Designing a nanobody against a Schitoviridae crossover junction endodeoxyribonuclease

Target, crossover junction endodeoxyribonuclease from Schitoviridae: MKTSLKIVGCDPSWRNWGIAIGNVSLATGDLKIIDMRVILTGIKEDHTKRKSQLDIESAELLCEGVRNAIDGADIVTVEVPYGSQNASAAKGQGICMGVLGSVKEDHFVYVTPQSVKKIIGDPKATKGDVVRWCVARHPEAPWPMHQGKVNISKAEHMADAIVSIYAAAQTKEFKQLISEYKNANQV

Starting nanobody, numbered sequentially along its chain: QVQLQESGGGLVQAGGSLRLSCAASGGTFSLYSMGWFRQAPGKEREFVAASDWDGDITYYADSVRGRFTISRDNAKNTVYLEMNSLKPEDTAVYYCAAVKGIIFTLSRESTYDFWGQGTQVTVSS

Every structure and every effect on binding described here is a computed prediction, not a measurement.

1. If D56I is adopted in CDR2, is it predicted to be worth keeping? Prediction: yes, binding improves with it. The binder's Asp56 forms a salt bridge with target Lys175. Isoleucine instead lies against target Lys172, Lys175 and Gln176, and keeps the backbone hydrogen bond to Ser179. Binder Asp52 and Ile103 also gain packing against Lys175. Lysine has a long hydrocarbon stem, which may explain why a nonpolar residue suits this charged patch. D56I enters the working design.

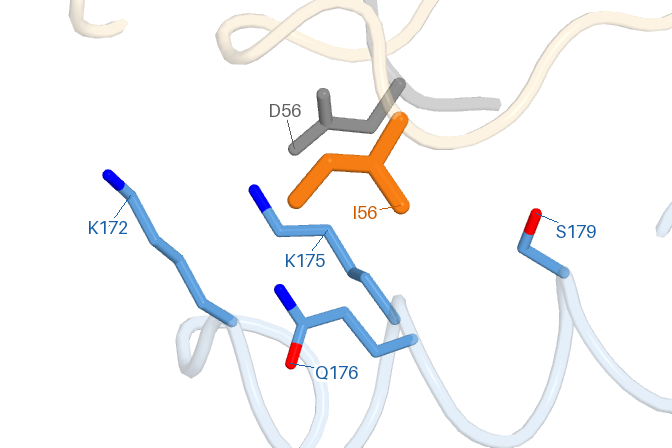
D56I beside target Lys172, Lys175, Gln176 and Ser179, with the old side chain gray, the new one orange and target residues blue. These views use one predicted model apiece and draw its polar contacts as dashes; the description keeps to bonds found in a majority of the models.

2. What is the expected affinity change for the CDR3 mutant T105G? Prediction: an increase. Binder Thr105 makes a main-chain hydrogen bond with the backbone of target Gly29 and rests against Asp30. Glycine keeps only the hydrogen bond. The backbone seems to be what matters, and it may settle more easily without a side chain. T105G is carried forward.

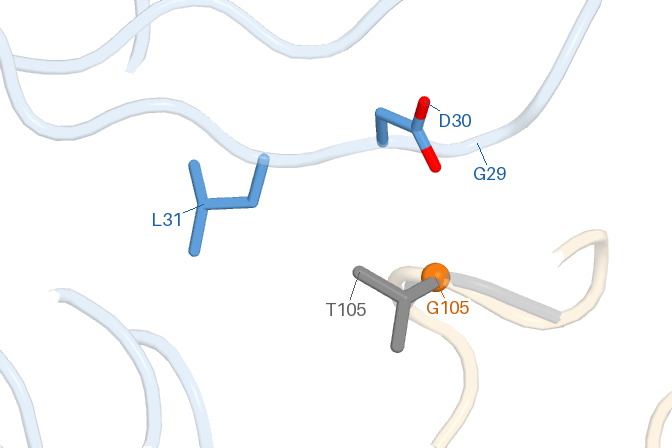
T105G with target Gly29, Asp30 and Leu31.

3. Does the S110E mutant improve modelled binding to the target? Prediction: no, binding is neither better nor worse. Neither serine nor glutamate makes lasting contact with the target from this CDR3 position. The salt bridge between binder Arg108 and target Asp30 disappears, apparently at little cost. The working design keeps Ser110.

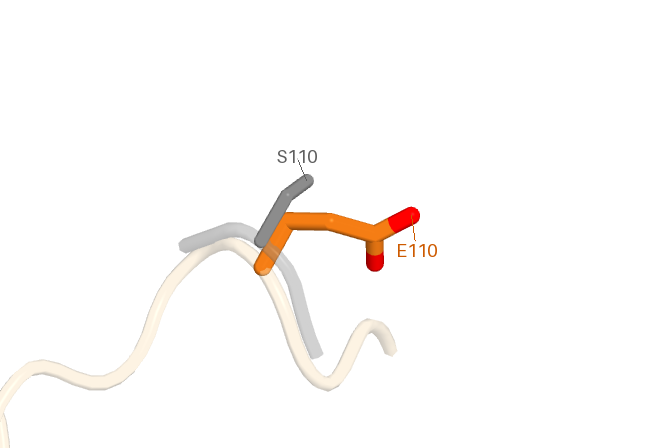
S110E, with no target residue near enough to be drawn.

4. Would R108Q, also in CDR3, be worth keeping for predicted binding? Prediction: not especially; binding barely changes. Glutamine turns the salt bridge with target Asp30 into a hydrogen bond. Together with the previous mutant, this suggests that the charge pair is dispensable. Arg108 stays.

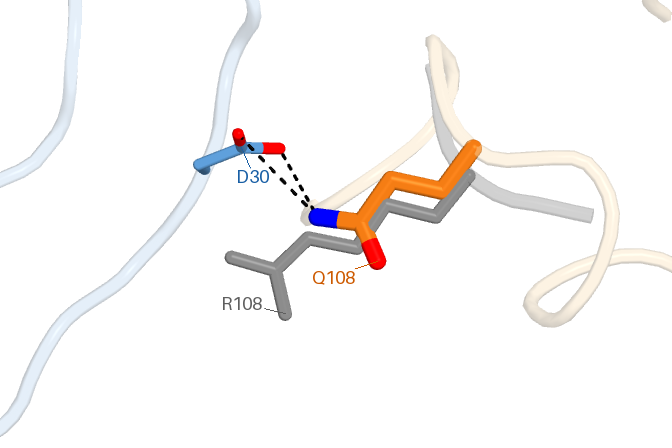
R108Q next to target Asp30.

5. How is affinity expected to change with I103F in CDR3? Prediction: a large decrease. Phenylalanine meets the same target residues as isoleucine: Ala169, Phe174 and Lys175. Elsewhere, binder Ile57 gains contact with target Ser179, but binder Asp54 and Ile102 lose their packing against target Lys172 and Tyr166, respectively. The larger ring may shift the loops around a site that isoleucine already fills. The replacement is dropped.

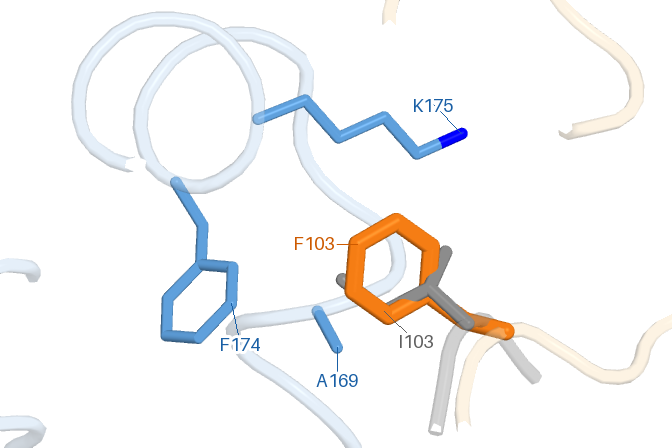
I103F among target Ala169, Phe174 and Lys175.

6. Is the CDR3 mutant S107R an improvement in computed binding? Prediction: no, a regression. Binder Ser107 only grazes target Thr28 and Asp30. Arginine settles against Thr28, but binder Ile57, Thr58 and Tyr59 all lose their hold on target Lys182. Accommodating a long side chain here seems to disturb CDR2. Ser107 is retained.

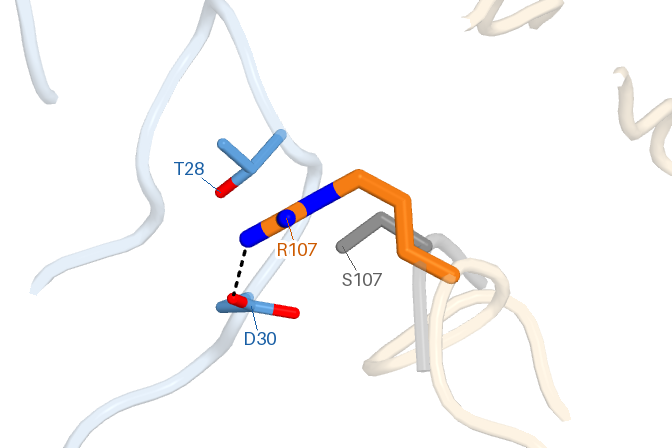
S107R near target Thr28 and Asp30.

7. If I57K is adopted in CDR2, is it expected to earn its place? Prediction: no, binding declines sharply. Binder Ile57 nestles against target Lys175, Ile178 and Lys182. The mutant cannot be placed reliably on the target, so its contacts are unknown. Losing a compact hydrophobic group probably hurts, and a positive charge between lysines could add to the cost. The working design is unchanged.

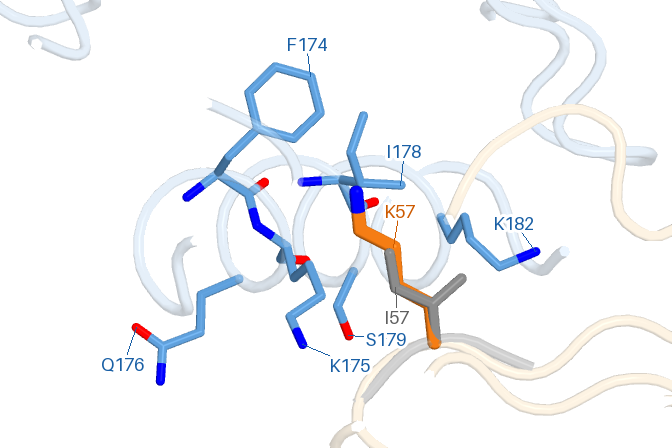
I57K laid onto the working design's pose, with target residues including Lys175, Ile178 and Lys182.

8. What affinity change is expected for I57Y at the same position? Prediction: a large decrease. Tyrosine still meets target Lys175 and Ile178 and adds a hydrogen bond to the backbone of Ala169, but it loses Lys182. Binder Asp54 and Ile56 also come away from target Lys172, and Asp52 loses its packing with target Lys175. A new hydrogen bond apparently cannot make up for a poorer fit. Ile57 stays.

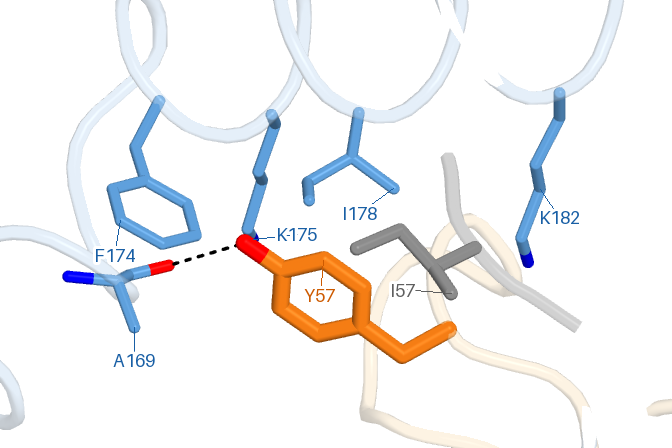
I57Y with target Ala169, Phe174, Lys175, Ile178 and Lys182.

9. Does F104L in CDR3 represent a gain in predicted binding? Prediction: no, a large regression. Binder Phe104 occupies a hydrophobic site formed by target Val24, Leu31, Ile165, Tyr166, Ala169 and Phe174. Leucine reaches all but Phe174. Binder Arg108 gains packing against target Asp30, but binder Asp54 and Ile56 lose target Lys172, and Ile56 also loses Gln176. The site probably needs the size and flat face of the ring. Phe104 is kept.

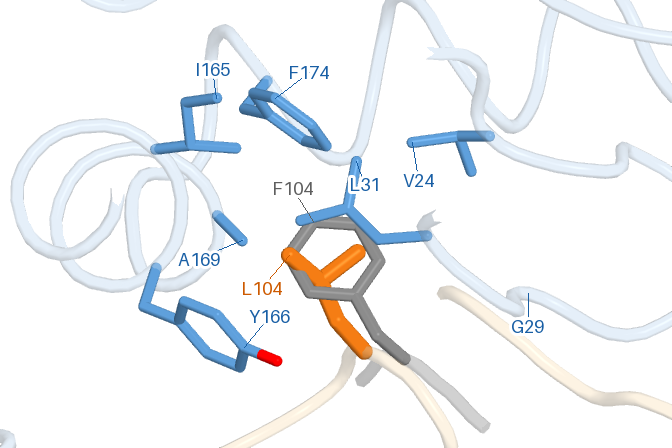
F104L amid target residues including Val24, Leu31, Ile165, Tyr166, Ala169 and Phe174.

10. Would Y59G in CDR2 be worth adopting for modelled binding? Prediction: no, binding falls steeply. Binder Tyr59 spans target Ala27, Thr28 and Gly29 and the helix residue Lys182. With glycine, no dependable bound arrangement emerges, plausibly because nothing is left to bridge these parts of the target. The replacement is set aside.

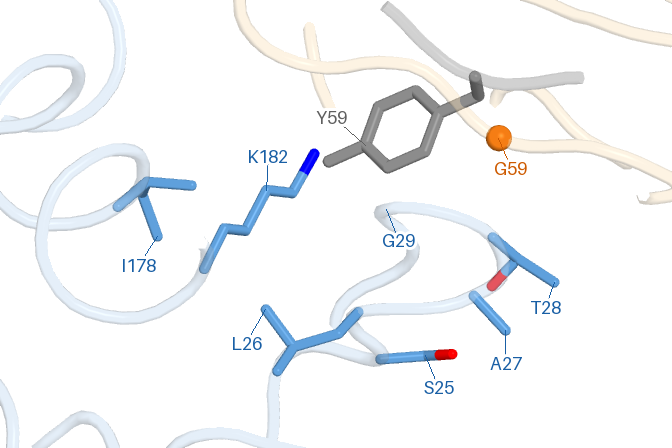
Y59G beside target Ser25 through Gly29, Ile178 and Lys182.

11. What is the expected effect of Y59N on affinity? Prediction: a large decrease. Asparagine touches target Thr28 and hydrogen-bonds to its backbone, but misses Ala27, Gly29 and Lys182. Binder Ile57 loses target Lys182 as well. As with glycine, a smaller residue seems unable to replace the broad aromatic surface. Tyr59 remains.

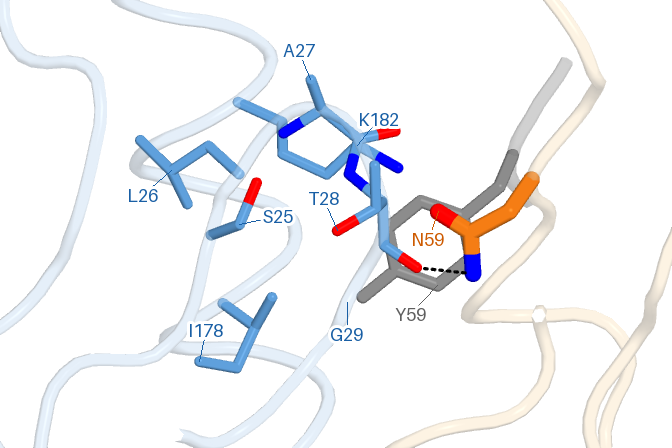
Y59N beside target Ser25 through Gly29, Ile178 and Lys182.

12. Does the I57T mutant improve computed binding? Prediction: no, it is much worse. Threonine branches like isoleucine but is shorter and polar. Its placement is too uncertain to tell what becomes of the contacts with target Lys175, Ile178 and Lys182. Taken with lysine and tyrosine, it suggests that this site favors both the shape and the nonpolar character of isoleucine, which the working design keeps.

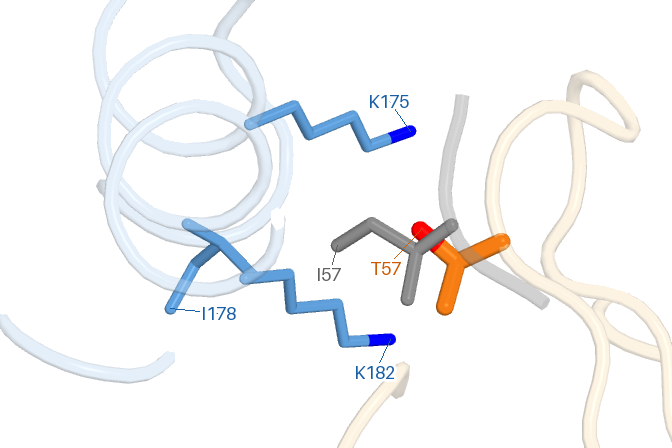
I57T with target Lys175, Ile178 and Lys182.

13. If I102N is adopted in CDR3, is it predicted to be worth keeping? Prediction: yes, binding improves. Binder Ile102 leans on target Tyr166, whereas asparagine only brushes it. The contacts do not explain the gain, though a polar residue may be more comfortable if this position is partly exposed to water. I102N joins the working design.

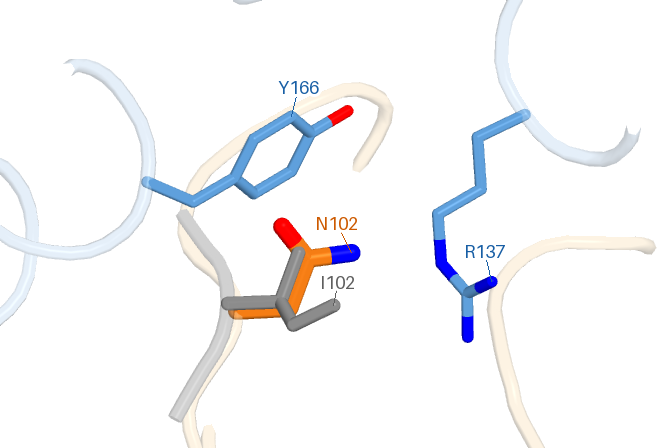
I102N near target Arg137 and Tyr166.

14. What affinity change is expected from I56D, which restores the starting residue? Prediction: a decrease. Aspartate forms salt bridges with target Lys172 and Lys175 and keeps the backbone bond to Ser179, but gives up packing against Lys175 and Gln176. Binder Asp54 trades packing for a salt bridge with target Lys172, and binder Asp52 loses its packing with Lys175. As in the first mutant, nonpolar contact appears to be worth more here than added charge pairs. Ile56 stays.

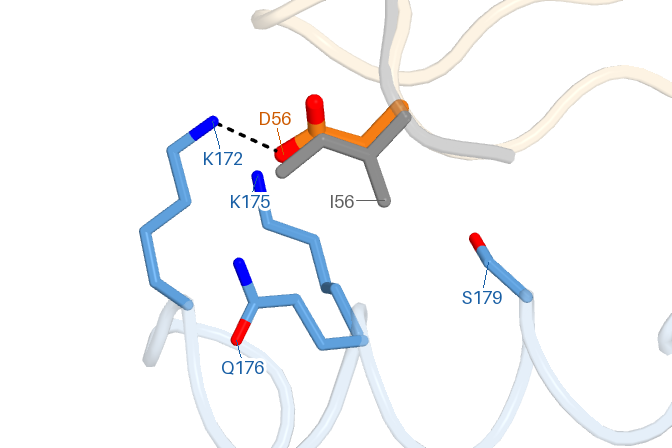
I56D beside target Lys172, Lys175, Gln176 and Ser179.

15. Is the S107D mutant an improvement in predicted binding? Prediction: no, a large regression. In the working design, Ser107 now rests against target Thr28, and aspartate does the same, so the contacts leave the loss unexplained. Repulsion from target Asp30 could contribute, but arginine also does worse than serine, which points to a preference for a small, neutral residue. The replacement is not kept.

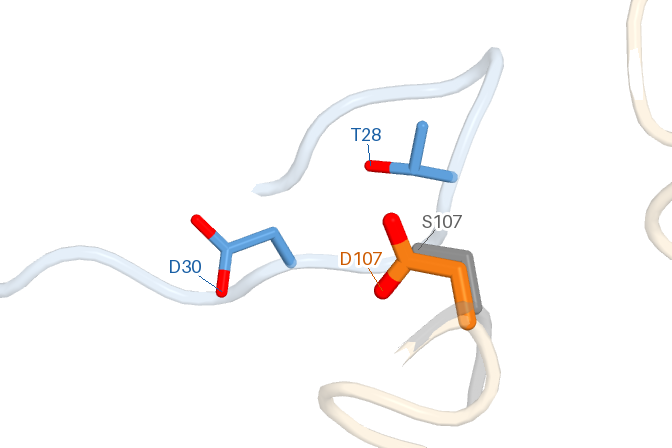
S107D near target Thr28 and Asp30.

The best design overall is D56I/T105G/I102N. It is predicted to bind far better than the starting nanobody, and its interface is modelled with confidence.

Final sequence: QVQLQESGGGLVQAGGSLRLSCAASGGTFSLYSMGWFRQAPGKEREFVAASDWDGIITYYADSVRGRFTISRDNAKNTVYLEMNSLKPEDTAVYYCAAVKGNIFGLSRESTYDFWGQGTQVTVSS

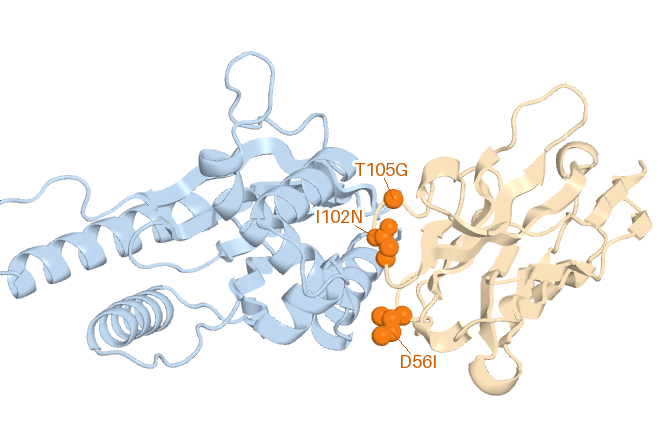
The whole final complex, with the target pale blue, the binder pale orange and the side chains that differ from the start as orange spheres.

For this target, the predictions favor closely fitted hydrophobic side chains on both CDR2 and CDR3. In CDR3, that means an aromatic Phe104 in the site between target Val24, Leu31 and the helical residues around Ala169, with Ile103 alongside. In CDR2, it means Ile57 against target Lys175, Ile178 and Lys182, and the ring of Tyr59 reaching from the target's Thr28 loop to Lys182. Binder Asp52 and Asp54 pair with target Lys175, and Trp53, Thr58 and Gly101 add packing or backbone hydrogen bonds, although none of these is tested by replacement.

Around this core, the predictions favor isoleucine over another acid at binder position 56, glycine at 105, asparagine at 102 and a small, neutral serine at 107, while positions 108 and 110 tolerate the replacements tried. They argue against shrinking the aromatic residues at 59 and 104, putting rings at 57 or 103, making 57 polar, and placing either charge at 107.